Client: The target is a DUF971 domain-containing protein from Phycisphaerae: MTHPAPTDIKAKRADGVLQITWPDGRVVCYPFKGIRIACACASCVDEFTGKRLLDPASIPDDIGIESMALVGAYAVRIRWTDGHDTGLYTWERLRSISGCGDA

My starting nanobody, numbered sequentially, is: QVQLVESGGGLVRTGGSLRLSCAASGSISSDNLMKWYRQAPGLQREWIATIYNSGGVYYASSVEGRFTGSRENEETVYLYLNNLEPEDTAVYYCEVFDFDRMPDYWGQGTQVTVSS

The predicted pose of the binder on its target:
């Protein structure tokens, strides 16, 4: 399984979306809230059962990204405006999140 | 405040080569992604290449094999344009995405003109 990195990333802060262009040319807009809800860290997902611990309704619609950092060639770590910073998102996982991009 | 400056454009003959440079001034994080685009008159801006801070480079299919991107450091990347054709005539732009601050910074562009 390859985990190809994006060819482009843009942060559209006014719209609250991260726009990602994938190697196949697909451009997908990911609402910040959608990314935040998809966090797979141990605080957000029970590592034993896989059940989501995070209540999506607890995340404000205007959640923002404070900063990001690359993790090797395979992932990005995101620090959120709610103080949550344990979220590591592989490119594969980001690609699997529903967005508003073209097929 | 970050400024991006492209340079290295010019007039070359078909089959010629150029090296473009993009240099960021000001504070930019080591976690960044520098991208090359081009825009010919009357056409949409076209993505050309993406250069990760880790050294990974991704190319548009239209230029793969002819163009080579490289990174000198966190602030500077190059784009080597080889075997140039008249269809490569465009203004070439650099853009940086700084993962820490997440801004969109663009340069003013550098003109490449390929004559037959």
């Amino acid at each position: 399984m390859t985990h190809p990195a994006p060819t482009d990333i843009k942060a559209k802060r006014a719209d609250g979306v991260l726009q990602i262009t994938w190697p196949d040319g697909r451009v997908v807009c990911y609402p910040f809230k959608g990314i935040r809800i998809a966090c797979a860290c141990a605080s957000c997902v029970d590592e034993f059962t896989g059940k989501r611990l995070l209540d999506p309704a607890s995340i404000p619609d205007d959640i923002g990204i404070e900063s990001m950092a690359l993790v090797g060639a395979y992932a990005v770590r995101i620090r959120w405006t709610d103080g949550h910073d344990t979220g590591l998102y592989t490119w594969e996982r980001l690609r699997s999140i529903s967005g508003c991009g073209d097929a | 405040q970050v400024q991006l400056v492209e340079s290295g454009g010019g007039l070359v003959r078909t089959g010629g080569s150029l090296r473009l440079s993009c240099a960021a001034s000001g504070s930019i994080s080591s976690d960044n992604l520098m991208k090359w685009y081009r825009q010919a008159p009357g056409l949409q801006r076209e993505w050309i290449a993406t250069i990760y801070n880790s050294g990974g480079v991704y190319y548009a299919s239209s230029v793969e094999g002819r163009f080579t991107g490289s990174r000198e450091n966190e602030e500077t990347v190059y784009l080597y344009l080889n075997n140039l054709e008249p269809e490569d005539t465009a203004v070439y732009y650099c853009e940086v995405f700084d993962f820490d601050r997440m801004p969109d910074y663009w340069g003013q562009g550098t003109q490449v003109t390929v004559s037959s």

Where does it sit?

Consultant: Mainly on the target's strands at Thr7 to Ala11 and Glu66 to Leu70. The binder's CDR2 meets the first, while CDR3 bridges both. All structures and binding effects here are computed, not measured.

Client: Imagine mutating the binder's Leu33 to Ile, Thr50 to Asn and Tyr58 to Ile. How does affinity compare?

Consultant: Predicted affinity is far lower, with no reliable pose. In the baseline, our best design so far, Leu33 touches target Ile9, while Thr50 and Tyr58 hold target Thr7. Disturbing that grip may contribute.

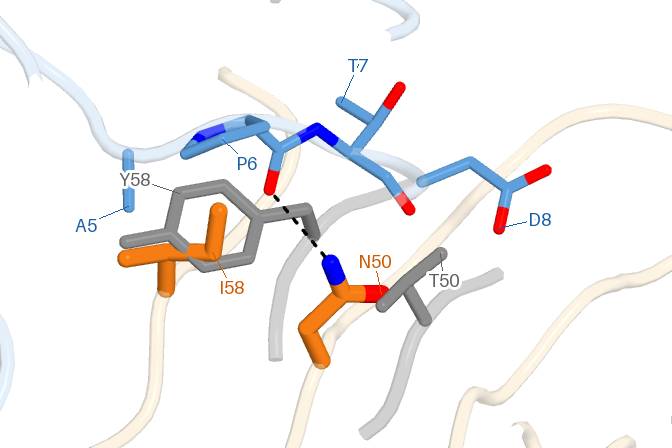
Thr50 to Asn and Tyr58 to Ile near target Ala5 and Thr7, with old side chains gray, new ones orange and target residues blue. These views use one predicted model apiece and draw its polar contacts as dashes; the text follows the consensus of the predictions, so the two can differ.

Client: How would you classify Phe99 to Val with Arg101 to Tyr?

Consultant: Predicted binding is greatly decreased, and placement is uncertain. In CDR3, Phe99 nestles among target Ile9, Met68, Leu70, Val76 and Trp91, a hydrophobic patch valine probably underfills. Arg101's backbone bond to target Arg13 may also suffer.

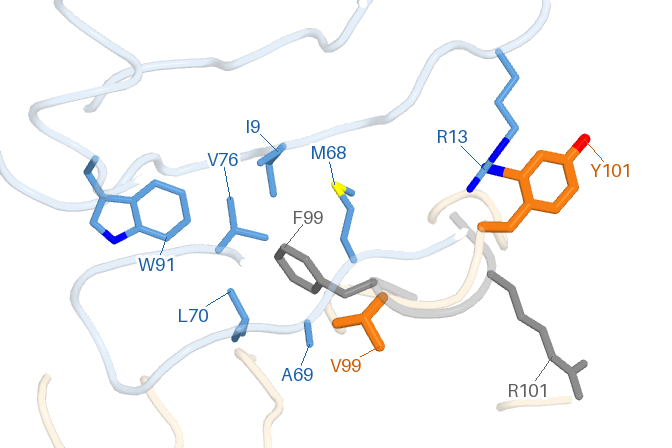
Phe99 to Val and Arg101 to Tyr near target Arg13, Met68 and Leu70.

Client: Will Tyr58 to Arg, Phe97 to Gly and Phe99 to Ser bind worse?

Consultant: Yes, far worse in the prediction, without a trustworthy pose. These mutations strip aromatic rings from the interface, including both phenylalanines covering target Ile9 and Met68, probably sacrificing hydrophobic burial.

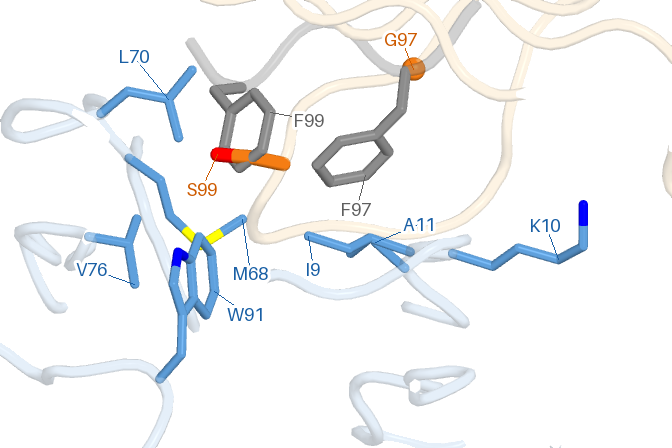
Phe97 to Gly and Phe99 to Ser, overlaid on the baseline pose near target Ile9 and Met68.

Client: Do Ser54 to Val and Asp100 to Gly enhance affinity?

Consultant: Yes, predicted affinity is enhanced, so this becomes the baseline. Val54 in CDR2 now grazes target Gly72, and the binder's Met102 gains target Ser67. Position 100 stays peripheral, but removing its negative charge near target Glu66 may help.

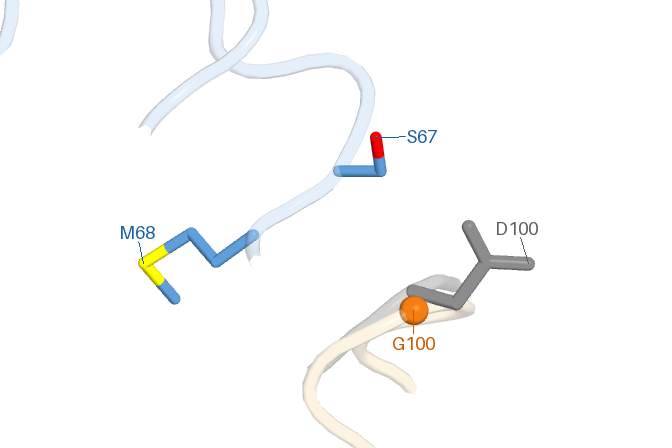
Asp100 to Gly beside target Ser67 and Met68.

Client: Is Lys35 to Val, Thr50 to Gly and Phe99 to Tyr an upgrade?

Consultant: No, it's a large predicted downgrade, with no dependable pose. Valine cannot replace Lys35's salt bridge to target Asp8, glycine lacks Thr50's hydroxyl, and tyrosine adds polarity at a greasy patch. Any could matter.

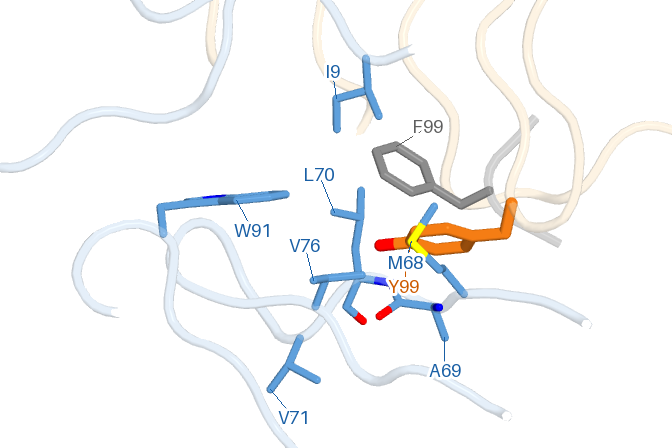
Phe99 to Tyr, overlaid on the baseline pose near target Ile9, Leu70 and Val76.

Client: Do Phe97 to Tyr and Met102 to Leu sacrifice binding strength?

Consultant: Yes, modelled strength falls. Tyr97 hydrogen-bonds to target Ala11's backbone but gives up target Ile9 and Met68, while Leu102 keeps methionine's partners. The binder's Asp104 gains a salt bridge to target Lys10, but Tyr37 loses its bond to target Asp8. The losses may outweigh the gains.

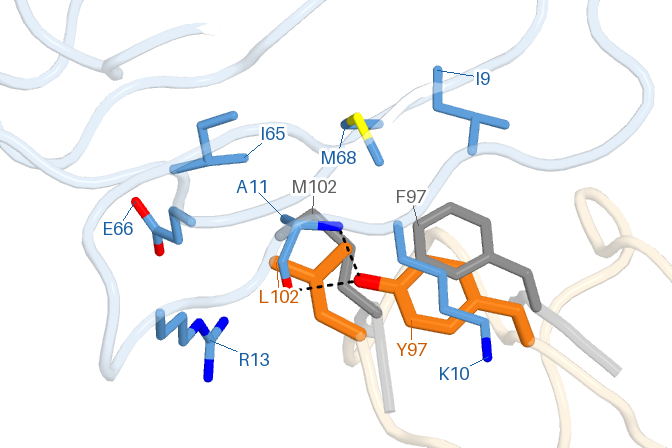
Phe97 to Tyr and Met102 to Leu near target Ile9, Ala11 and Met68.

Client: Suppose we mutate Lys35 to Arg, Tyr52 to Gly and Gly100 to Asp. How does affinity compare?

Consultant: Expected affinity is much lower, and the pose is unresolved. Glycine removes the Tyr52 ring that rests against target Ala5, Pro6 and Leu70. Bulkier arginine may also fit poorly beside target Asp8, and the acid at 100 returns.

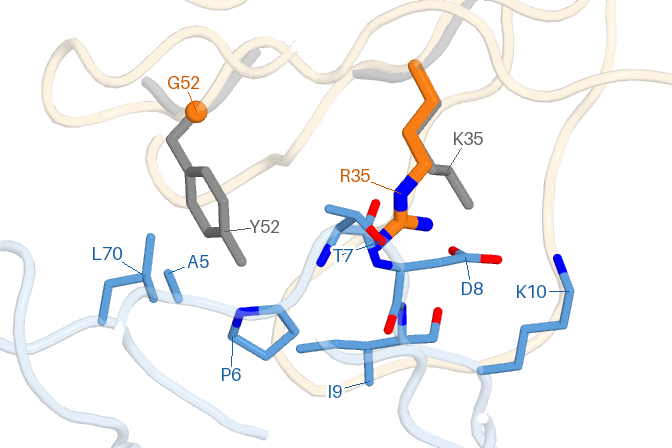
Lys35 to Arg and Tyr52 to Gly, overlaid on the baseline pose near target Pro6, Asp8 and Leu70.

Client: What is the effect of Asp31 to Glu, Leu33 to Asn and Phe99 to Leu?

Consultant: Computed binding is sharply decreased, with no convincing placement. In CDR1, Leu33 is marginal, but Asp31 bonds to target Leu70's backbone, and glutamate may overreach. Leucine may also fill Phe99's patch less completely.

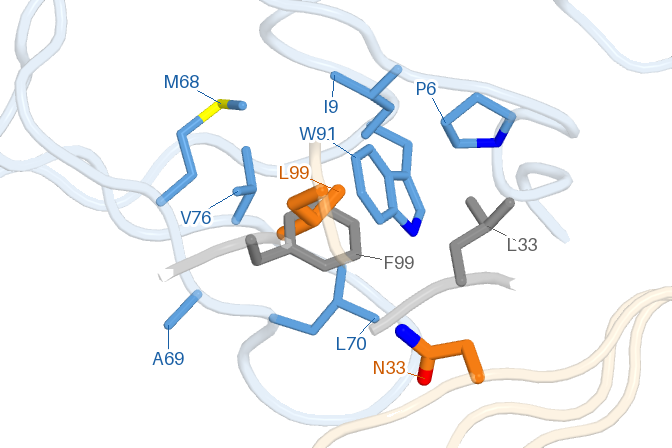
Phe99 to Leu and Leu33 to Asn near target Pro6, Ile9 and Leu70.

Client: Does Gly100 to Thr bind worse?

Consultant: No, it's predicted to bind better and is carried forward. The contacts don't explain why: either residue only brushes target Glu66 to Met68, and the binder's Met102 loses target Ser67. Perhaps threonine steadies CDR3.

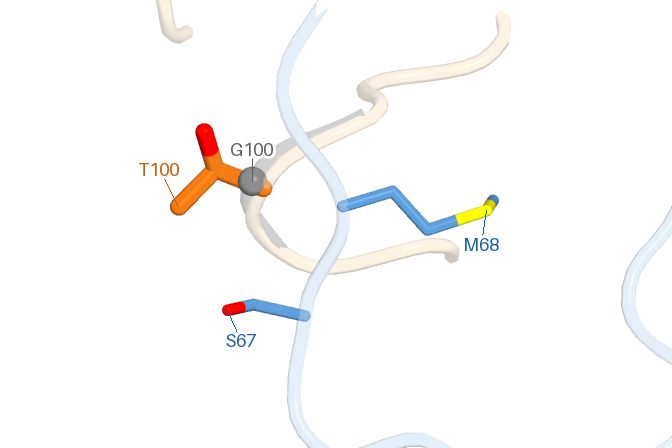
Gly100 to Thr beside target Ser67 and Met68.

Client: Does Glu95 to Asp with Met102 to Arg show enhanced affinity?

Consultant: No, predicted affinity is greatly diminished, and no pose is credible. Shorter aspartate may miss Glu95's salt bridge to target Lys10. Arginine brings charge where Met102 lies against target Ala11, Ile65 and Met68, close to the target's positive Arg13.

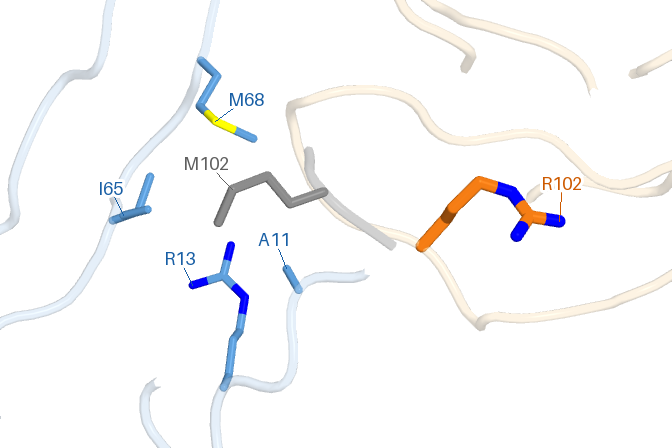
Met102 to Arg, overlaid on the baseline pose near target Arg13, Ile65 and Met68.

Client: Would Asp31 to Val, Thr50 to Ser and Gly55 to Ser be an upgrade?

Consultant: No, a steep downgrade is predicted. Val31 still touches target Leu70 but cannot hydrogen-bond through its side chain. Ser50 keeps the bond to target Thr7's backbone but loses threonine's packing. Ser55's firmer contact with target Ala73 apparently cannot compensate.

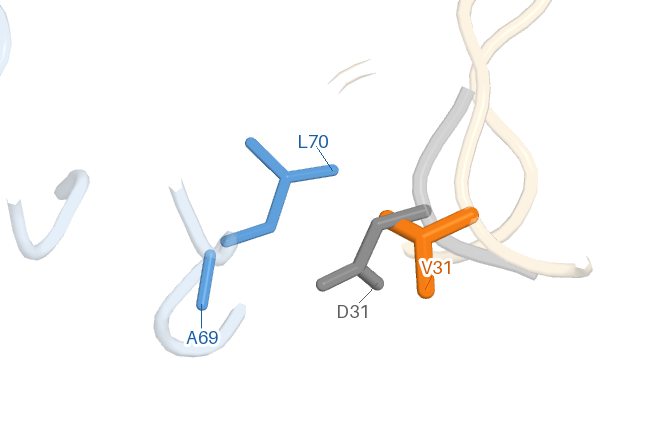
Asp31 to Val beside target Ala69 and Leu70.

Client: Do Phe97 to Tyr, Met102 to Leu and Pro103 to Arg cost binding strength?

Consultant: No, predicted strength improves, giving a new baseline. Tyr97 again bonds to target Ala11's backbone, and Leu102 adds target Glu66 and Ser67 to methionine's partners. Arg103 makes no lasting contact. The same pair lost earlier, so Arg103 or the inherited Thr100 may tip the balance, perhaps through loop shape.

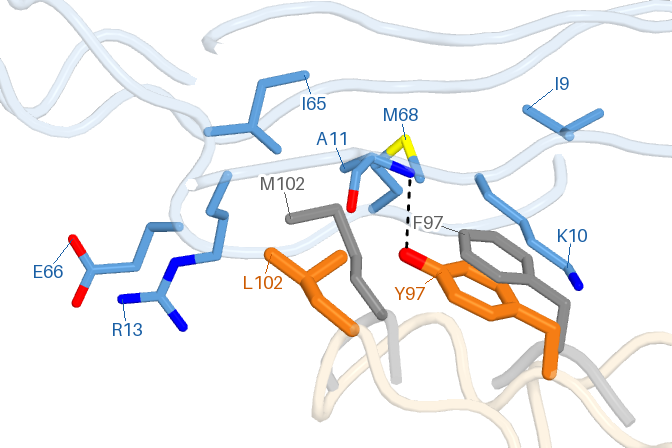
Phe97 to Tyr and Met102 to Leu near target Ala11, Glu66 and Met68.

Client: With only Leu102 to Arg, how does affinity compare?

Consultant: Modelled affinity is far lower. Arginine bonds to the backbone of target Ile65 and Glu66 but abandons leucine's packing, and the binder's Phe99 loses its backbone bond to target Met68. This spot appears to prefer hydrophobic bulk.

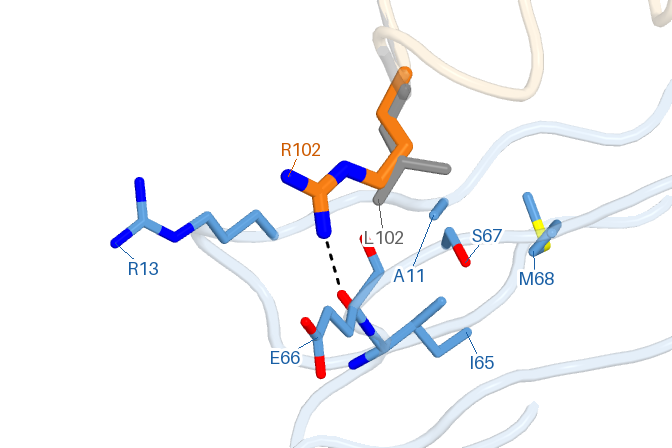
Leu102 to Arg near target Arg13, Ile65, Glu66 and Met68.

Client: How would you classify Asn32 to Leu, Tyr52 to Trp and Asn53 to Tyr?

Consultant: Predicted binding is increased, and the baseline takes all three mutations. Trp52 keeps tyrosine's bond to target Pro6's backbone, while its larger ring adds packing against target Pro6 and Trp91. Positions 32 and 53 make little or no contact, so tryptophan is the likeliest contributor, though it isn't isolated.

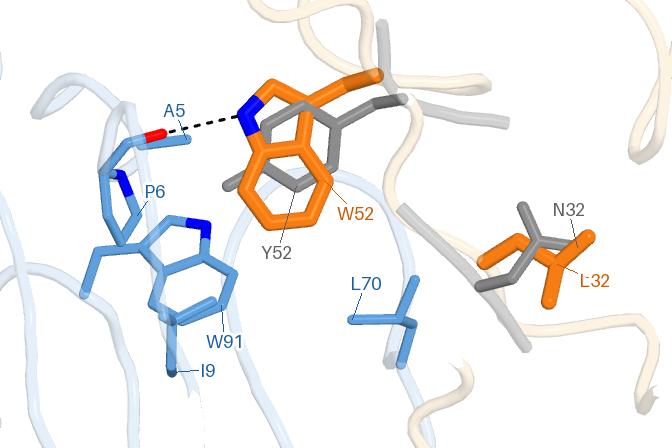
Tyr52 to Trp and Asn32 to Leu near target Pro6, Leu70 and Trp91.

Client: Is Tyr58 to Asn going to bind worse?

Consultant: Yes, it's expected to bind much worse. Tyr58 spans target Pro4, Ala5, Thr7 and Pro23 and bonds to Ala5's backbone. Asparagine retains only Thr7, suggesting this proline-rich surface needs a broad ring.

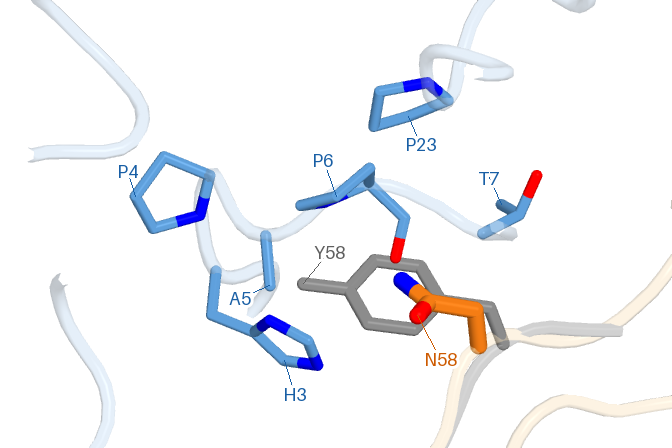
Tyr58 to Asn near target Pro4, Ala5, Thr7 and Pro23.

Client: Do Leu33 to Thr, Val54 to Thr and Leu102 to Lys enhance affinity?

Consultant: No, computed affinity is heavily diminished, with the pose in doubt. Leu33 is peripheral, and Val54 now rests against target Ala73. Every mutation adds polarity, and lysine may repeat arginine's mismatch at 102.

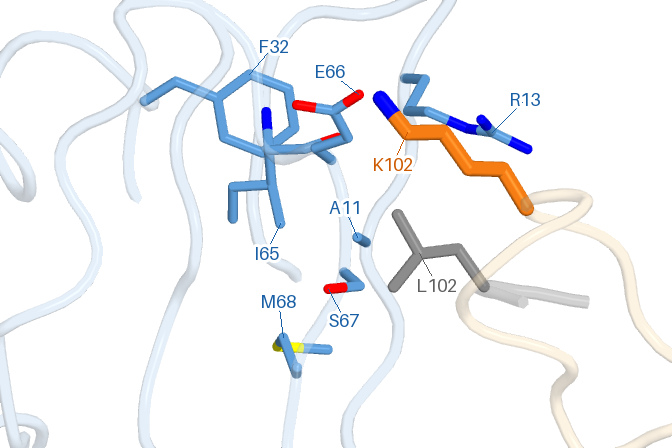
Leu102 to Lys, overlaid on the baseline pose near target Arg13, Ile65 and Met68.

Client: Is Tyr97 to Arg, Phe99 to Val and Leu102 to Tyr an upgrade?

Consultant: No, it's a major predicted downgrade, lacking a reliable pose. Arginine would put positive charge beside target Lys10, valine offers less cover for target Ile9 and Leu70, and tyrosine may crowd leucine's niche.

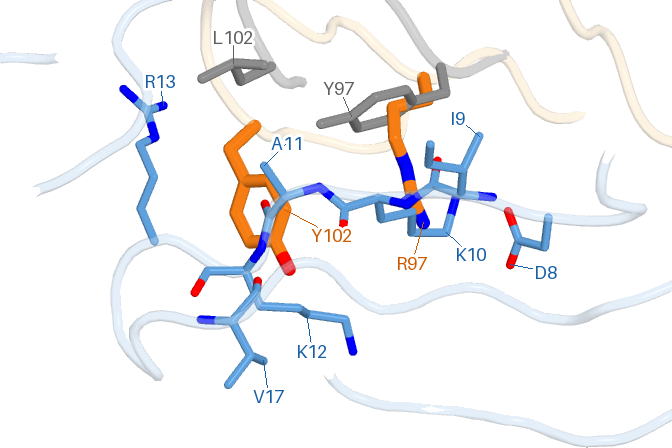
Tyr97 to Arg and Leu102 to Tyr, overlaid on the baseline pose near target Lys10, Ala11 and Arg13.

Client: Do Leu102 to Lys and Asp104 to Leu sacrifice strength?

Consultant: Yes, much predicted strength is sacrificed, and placement is unclear. Leucine cannot keep Asp104's salt bridge to target Lys10, and lysine again charges a largely hydrophobic contact.

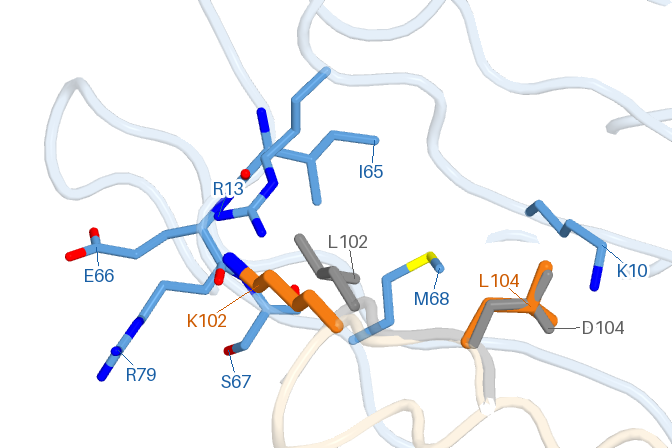
Leu102 to Lys and Asp104 to Leu, overlaid on the baseline pose near target Lys10, Arg13 and Ile65.

Client: Which design comes out best?

Consultant: The baseline carrying Leu32, Trp52, Tyr53, Val54, Tyr97, Thr100, Leu102 and Arg103. It is predicted to bind far better than the start, with a confidently modelled interface: QVQLVESGGGLVRTGGSLRLSCAASGSISSDLLMKWYRQAPGLQREWIATIWYVGGVYYASSVEGRFTGSRENEETVYLYLNNLEPEDTAVYYCEVYDFTRLRDYWGQGTQVTVSS

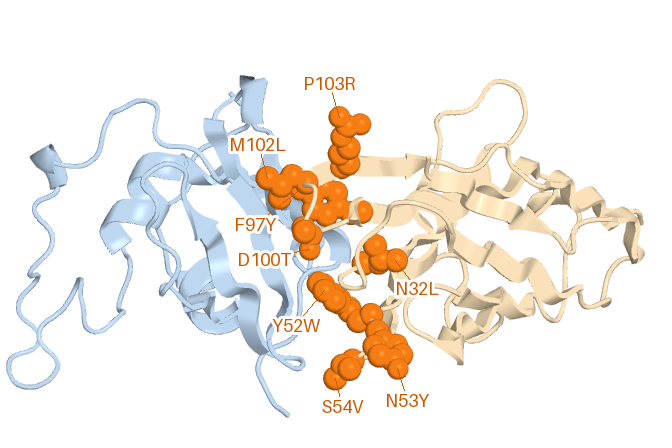
The final complex, with the target pale blue, the binder pale orange and mutated side chains as orange spheres.

Client: So what does this target want?

Consultant: The predictions favor aromatic and hydrophobic cover: Trp52 over target Pro6, Leu70 and Trp91, Tyr58 along the target's N-terminal segment, Phe99 against target Ile9 and Met68, and Leu102 against target Ala11 and Ile65. Uncharged threonine suits 100, and tyrosine suits 97 in the right loop context.

They also favor keeping the polar anchors: Asp31 and Thr50 bonded to the target backbone, Lys35 paired with target Asp8, and Glu95 and Asp104 with target Lys10.

Avoid positive charge at 102 and a small polar residue at 58, the liabilities that single mutations reveal. Be wary of replacing Phe99 or the anchors too: every such variant has much weaker predicted binding, though always with other mutations alongside.